Student: The target is the bacillithiol system redox-active protein YtxJ from Bacillales: MVMSKIETEEQFNELLKEDTFLLFKHSVTCPVSAEAFEQYERYILENEQLKTAYLAVQEARPLSNYVAETFDVKHQSPQAILFKSGKPAWNESHWRITYDSLSKAITE

The starting binder is a nanobody: QVQLQESGGGLVQAGGSLRLSCAASGTIISDVDIGWYRQAPGKERELVAGITEDGDTDYADSVKSRFTISRDNAKNTVYLQMNSLKPEDTAVYYCAAFVNDEYDWDYWGQGTQVTVSS

Here is the predicted structure of the unmutated complex.
């Protein structure tokens, strides 16, 4: 699975069971989020083994809030959050979400 | 309502300097990430420099060492000091603030023109 859009806690929690899981919080009204999303898409197409999903913040606000509150990761959009063994290990936002920053976070 | 107003642009000779200002209202600049972007005619908008809410800074390679982003929290204003300007720096410069409000919008100023003559 290359990429899926999620809207519910149940979908998120199932993905969280993976050893490594990358979540992308996308803002559909934000040009900077569109740029970050292109970087994310490029990365996952070249790394098809990665378990990943995105949510659209404007469409899945309850899920977005659940993630921030449950894991104590301050909400941002765009935001990428890397989960390892069910725990947040890395996150970045805005112009700092790039192919290179994702690659470093995931391979290191 | 978040509003951003850029100022300080203009015409300058190559090698010269300009300081751009981004005055914000409706948000506190130390609570949000703020970036300077630029767009030349026929080109895509690109990041020039960013300052995070924690005060960390990032720069595009093309402007590193020549440009400095800073902020004055008392004036709620972010600055872009541009030194050693080159004709390729000619663009409309925009500031953007990334506010986590009800809509998660990024907010943009109207832009200020910078023109560097050779």
């Amino acid at each position: 699975m290359v990429m899926s859009k999620i809207e519910t806690e149940e979908q998120f929690n199932e993905l969280l069971k993976e050893d490594t899981f990358l979540l992308f919080k996308h803002s559909v009204t934000c040009p900077v989020s569109a740029e970050a999303f292109e970087q994310y898409e490029r990365y996952i197409l070249e790394n098809e083994q990665l378990k990943t999903a995105y949510l659209a913040v404007q469409e899945a606000r309850p899920l977005s809030n659940y993630v921030a509150e449950t894991f104590d990761v301050k909400h941002q959009s765009p935001q990428a959050i890397l989960f390892k063994s069910g725990k947040p290990a890395w996150n970045e936002s805005h112009w700092r979400i790039t192919y290179d920053s994702l690659s470093k976070a995931i391979t290191e | 309502q978040v509003q951003l107003q850029e100022s300080g642009g203009g015409l300058v000779q190559a090698g010269g300097s300009l300081r751009l200002s981004c005055a914000a209202s409706g948000t506190i600049i130390s609570d949000v990430d703020i970036g300077w972007y630029r767009q030349a005619p026929g080109k895509e908008r690109e990041l020039v420099a960013g300052i995070t809410e924690d005060g960390d800074t990032d720069y595009a390679d093309s402007v590193k060492s020549r440009f400095t982003i800073s902020r004055d929290n008392a004036k709620n204003t972010v600055y872009l000091q541009m030194n050693s300007l080159k004709p390729e720096d000619t663009a409309v410069y925009y500031c953007a603030a990334f506010v986590n409000d009800e809509y998660d919008w990024d907010y943009w100023g109207q832009g200020t023109q910078v023109t560097v003559s050779s």

Where do they meet?

Tutor: Numbering each chain sequentially, the site spans target Ser27 to Val32, Val57 to Arg61, Lys74 to Ser77 and Glu92 to Arg96, mostly in loops. All three of the binder's CDR loops reach it, as do some framework residues. Every structure and binding effect here is computed, not measured.

Student: What does D31A/D56E/N100Y do?

Tutor: It is predicted to be damaging, so the starting design remains the current lead. In CDR3, Tyr100 trades Asn100's hydrogen bonds to target Gln76 and the His75 backbone for bonds to His94 and the Ser77 backbone. Glu56 in CDR2 gains a salt bridge to target Arg96, while position 31 in CDR1 stays peripheral. These contacts don't explain the setback.

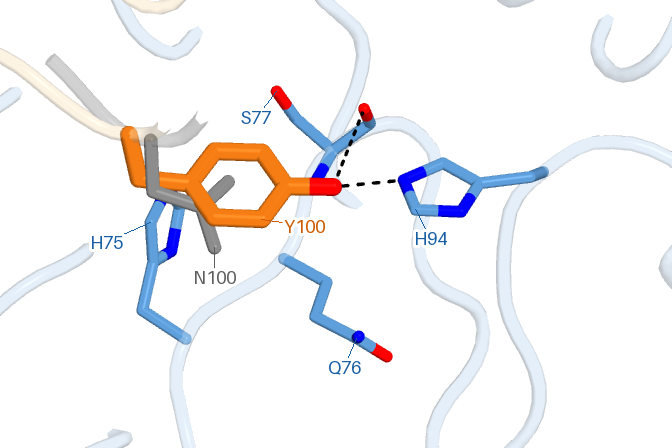
N100Y is shown with target His75, Gln76, Ser77 and His94, the old side chain gray, the new one orange and the target residues blue. Here and below, any dashes link polar atoms that lie close in one sampled model; a bond that most other predictions lack is treated as absent in the text.

Student: And I34V/E102D/W105D?

Tutor: This mutant is predicted to be advantageous and becomes the current lead. In CDR3, Trp105 only grazes target Thr29, whereas Asp105 hydrogen-bonds to it. Asp102 keeps the backbone bond to target Arg61, and position 34 in CDR1 remains marginal. A small polar residue may suit position 105, though the edits aren't separated.

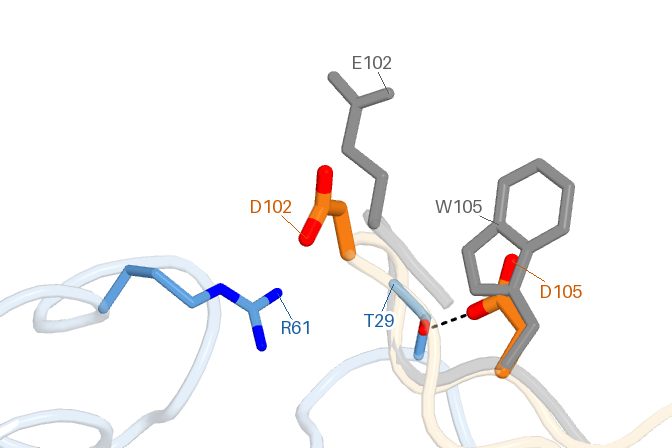
W105D and E102D appear with target Thr29 and Arg61.

Student: What about adding D56R/D106A?

Tutor: The pair is predicted to be advantageous, and both edits carry forward. Asp56 hardly reaches the target, but Arg56 forms a salt bridge with target Glu92, despite lying near the positive Arg96. Binder Asp33 replaces Asp58 as that arginine's salt-bridge partner. In CDR3, Ala106 gives up most of the contact with target Cys30. The new charge pairing plausibly outweighs the losses.

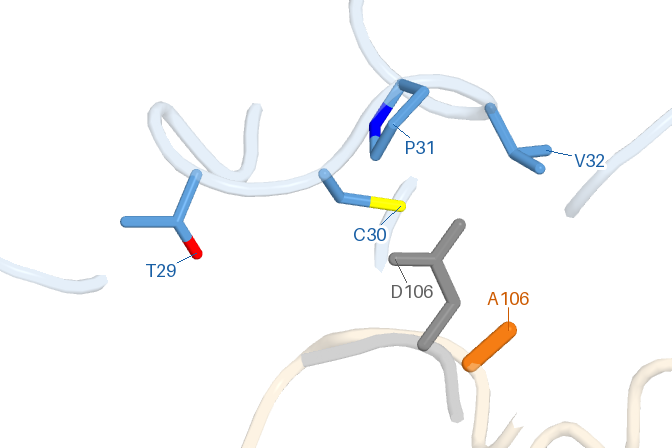
D106A is drawn with target Thr29, Cys30, Pro31 and Val32.

Student: How does D58W fare?

Tutor: It is predicted to be severely damaging. Asp58 in CDR2 rests against target Trp95 and hydrogen-bonds to it, while tryptophan scarcely touches it. Framework Trp108 also loses contact with target Val32. A bigger ring evidently need not pack better.

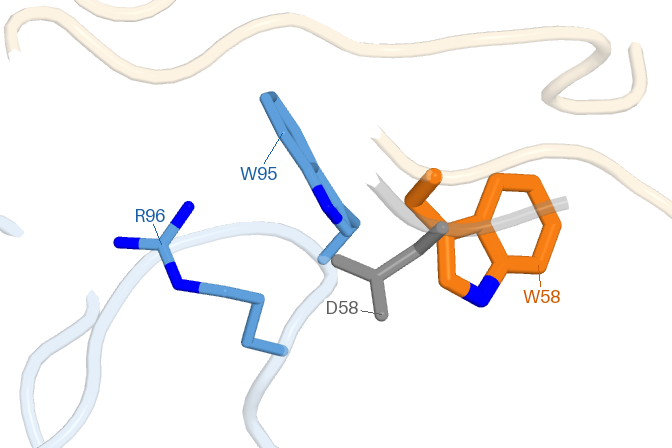
D58W is shown beside target Trp95 and Arg96.

Student: And D31N?

Tutor: That edit is predicted to be tolerated, with essentially no change, so the current lead keeps Asp31. Either residue only brushes target Lys74, which suggests that this charge matters little.

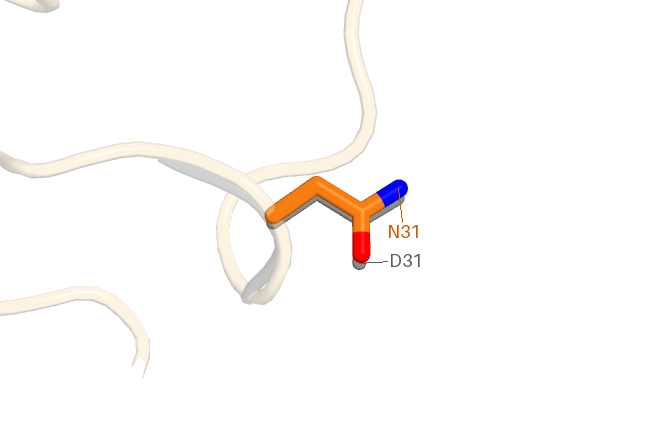
D31N appears with no target residue close enough to draw.

Student: What happens with D33S/D104A?

Tutor: The prediction is that it is very damaging. Asp104 in CDR3 forms a salt bridge with target Arg61, hydrogen-bonds to His75 and Ser77, lies against Val57 and bonds through its backbone to Ser27. Alanine holds none of these steadily. In CDR1, Ser33 still touches target Trp95 but loses Asp33's links to His94 and Arg96. Either edit could be responsible.

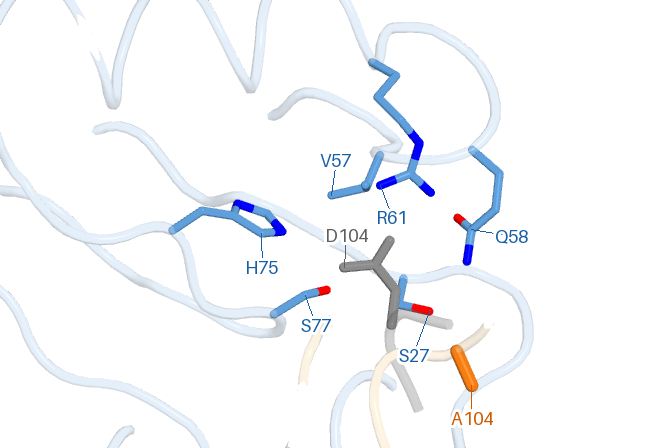
D104A is shown among target Ser27, Val57, Arg61, His75 and Ser77.

Student: What does D58V do?

Tutor: Valine is predicted to be strongly damaging. It still leans on target Trp95 but cannot hydrogen-bond through its side chain. Both replacements of binder Asp58 lose that bond, so a small acceptor seems to matter here.

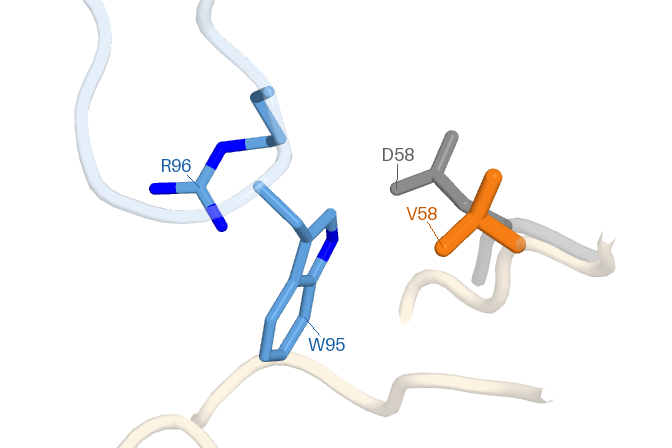
D58V appears with target Trp95 and Arg96.

Student: And D105M?

Tutor: This is predicted to be highly damaging. In the current lead, Asp105 sits against target Cys30, whereas methionine merely skims Thr29. A short polar side chain probably fits this loop better than a long hydrophobic one.

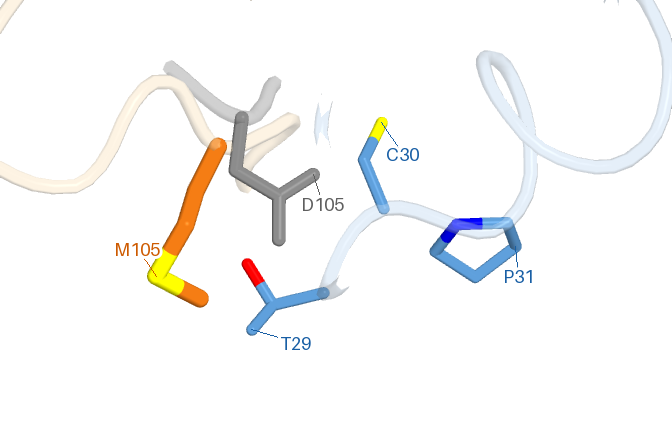
D105M is drawn with target Thr29, Cys30 and Pro31.

Student: How about G50S/D105Y?

Tutor: Together they are predicted to be severely damaging. The binder cannot be placed reliably, so its new contacts are unknown. Gly50 in CDR2 lies at the edge of target Trp95, and Asp105 against target Cys30. Added bulk at either might interfere, but that is conjecture.

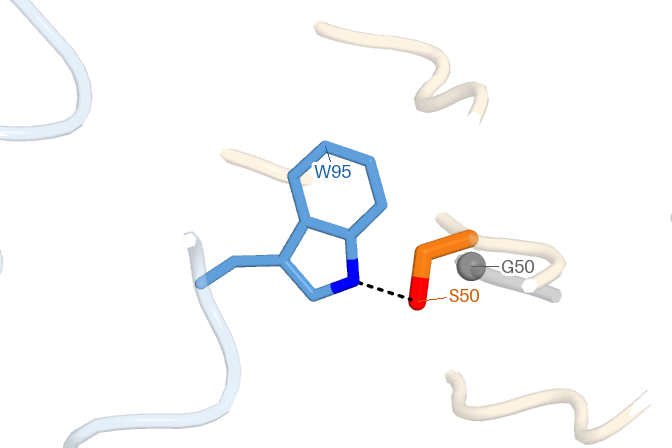
G50S is shown with target Trp95.

Student: What of V34F/F98V/N100W?

Tutor: This mutant is also predicted to be very damaging, with no trustworthy arrangement of the complex. In the current lead, Phe98 of CDR3 nestles against target Val32, His94 and Trp95, and Asn100 touches target Lys74. Valine might leave a gap, or the larger residues at 34 and 100 might crowd their surroundings.

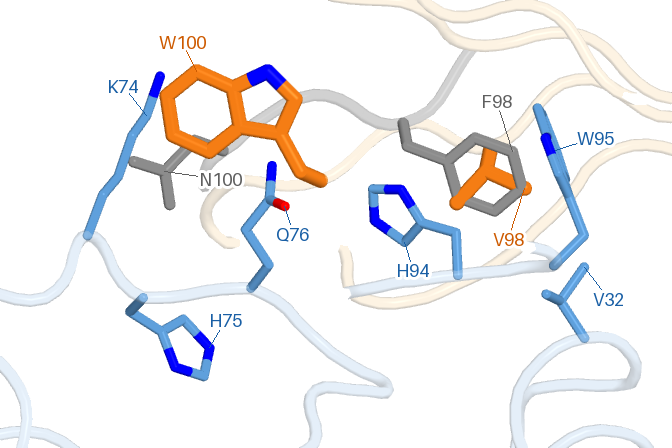
F98V and N100W appear with target Val32, Lys74, His75, Gln76, His94 and Trp95.

Student: And R56N/D102Y/D105R?

Tutor: The combination is predicted to be strongly damaging. Asn56 loses the salt bridge to target Glu92, and Arg105 leaves target Cys30 without finding a stable partner. Tyr102 preserves the backbone bond to target Arg61, making the other two edits likelier causes.

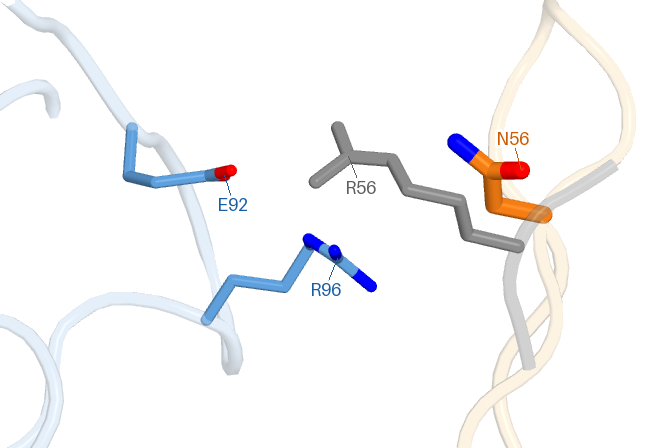
R56N is drawn with target Glu92 and Arg96.

Student: What does F98Y/D104Q do?

Tutor: It is predicted to be highly damaging. Tyr98 retains phenylalanine's contacts with target Val32, His94 and Trp95, but Gln104 sustains none of aspartate's network. That points toward position 104, without clearing the tyrosine.

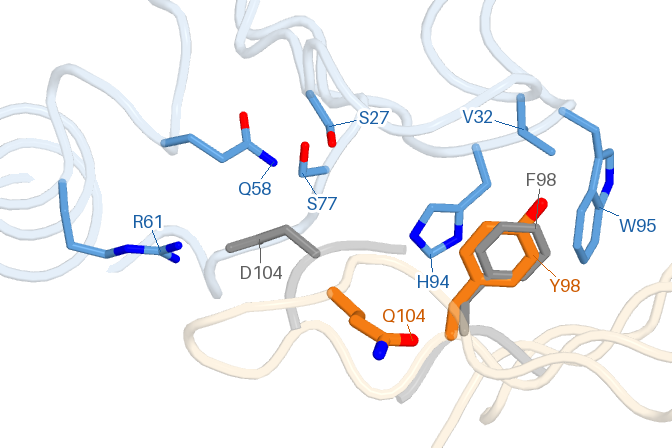
D104Q and F98Y are shown with target Ser27, Val32, Arg61, Ser77, His94 and Trp95.

Student: How does N100S fare?

Tutor: Serine is predicted to be advantageous, and this mutant becomes the current lead. Ser100 keeps the contact with target Lys74 and adds a hydrogen bond to the His75 backbone. Binder Asp31 gains a backbone bond to target Lys74, and binder Asp58 takes back the salt bridge to target Arg96 from Asp33. The smaller side chain may let the loops settle together.

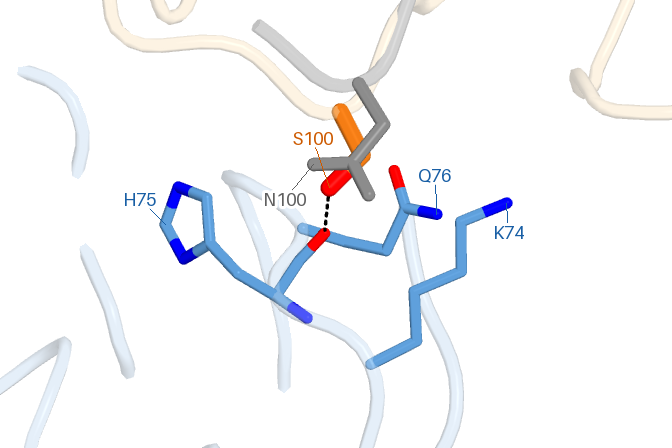
N100S appears beside target Lys74, His75 and Gln76.

Student: And D104N?

Tutor: This edit is predicted to be severely damaging. Asparagine is nearly aspartate's shape but neutral, and it loses both the salt bridge to target Arg61 and the surrounding hydrogen bonds. As a lone edit, it isolates position 104 and suggests that the negative charge holds this network together.

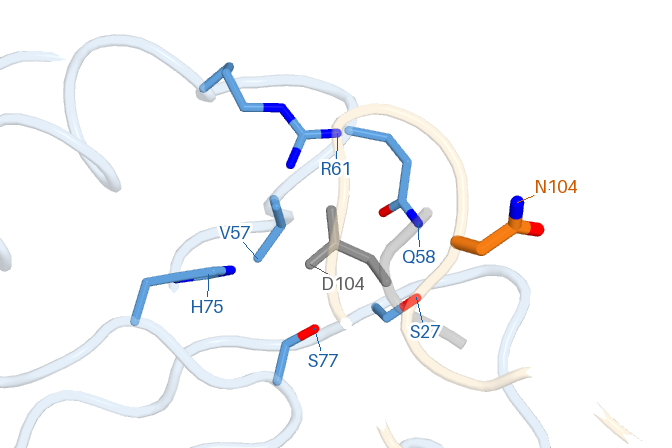
D104N is drawn among target Ser27, Val57, Arg61, His75 and Ser77.

Student: What about D31Y/D33Y/D104L?

Tutor: These edits are predicted to be very damaging, and no dependable binding geometry emerges. They replace aspartates that bond to target Lys74, His94 and Arg61, respectively. Losing binder Asp104 could be enough, so little follows about the tyrosines.

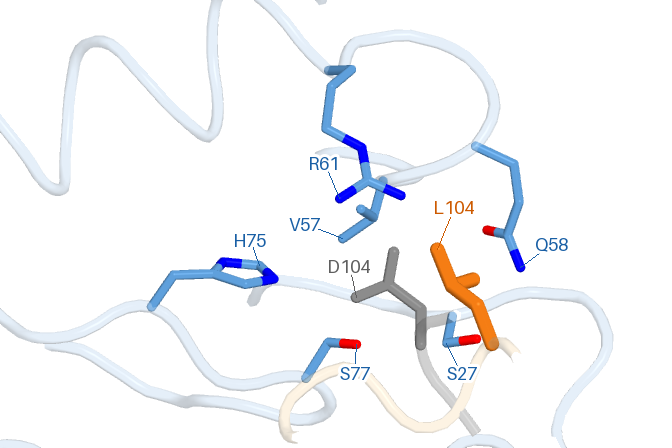
D104L appears with target Ser27, Val57, Arg61, His75 and Ser77.

Student: And R56E/D104I?

Tutor: The pair is predicted to be strongly damaging. Glu56 forms a salt bridge with target Arg96 in place of Arg56's bridge to target Glu92, while Ile104 makes no lasting contact. A hydrophobic side chain presumably cannot satisfy the polar groups that surround Asp104.

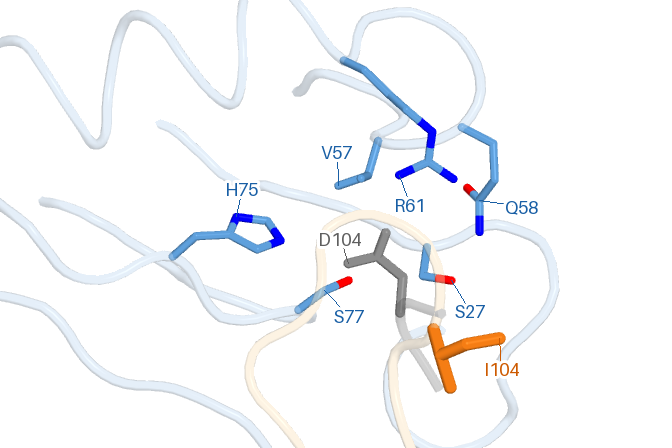
D104I is shown with target Ser27, Val57, Arg61, His75 and Ser77.

Student: Which design is best overall?

Tutor: The one carrying I34V/D56R/N100S/E102D/W105D/D106A, which is predicted to be highly advantageous over the start and has a confidently modelled interface: QVQLQESGGGLVQAGGSLRLSCAASGTIISDVDVGWYRQAPGKERELVAGITEDGRTDYADSVKSRFTISRDNAKNTVYLQMNSLKPEDTAVYYCAAFVSDDYDDAYWGQGTQVTVSS

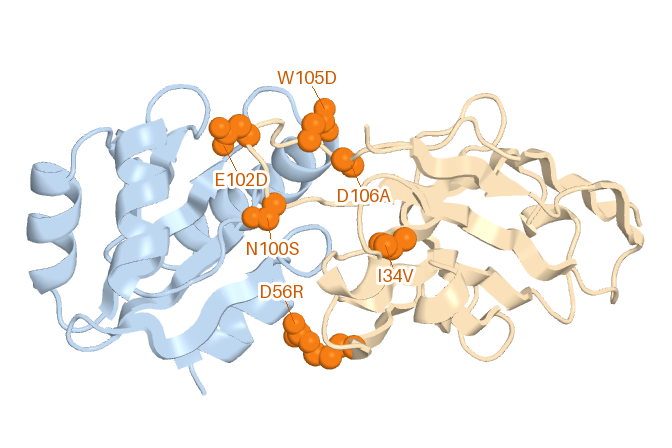
The final complex shows the target in pale blue and the binder in pale orange, with side chains that differ from the start as orange spheres.

Student: So what does this target want from a binder?

Tutor: Most clearly, the predictions favor aspartate at binder position 104, facing target Arg61, His75 and Ser77. They also favor Asp58 hydrogen-bonding to target Trp95, the short polar Asp105 beside target Cys30, and a small hydrogen-bonding residue, Ser100, at the target's His75 backbone.

Binder Arg56 pairing with target Glu92, Asp33 bonding to target His94, and the aromatic Phe98 covering target Val32 and Trp95 also look useful, though those positions change only alongside others. The predictions argue against neutralizing position 104, even with asparagine, and against hydrophobic replacements at 58 or long, bulky ones at 105.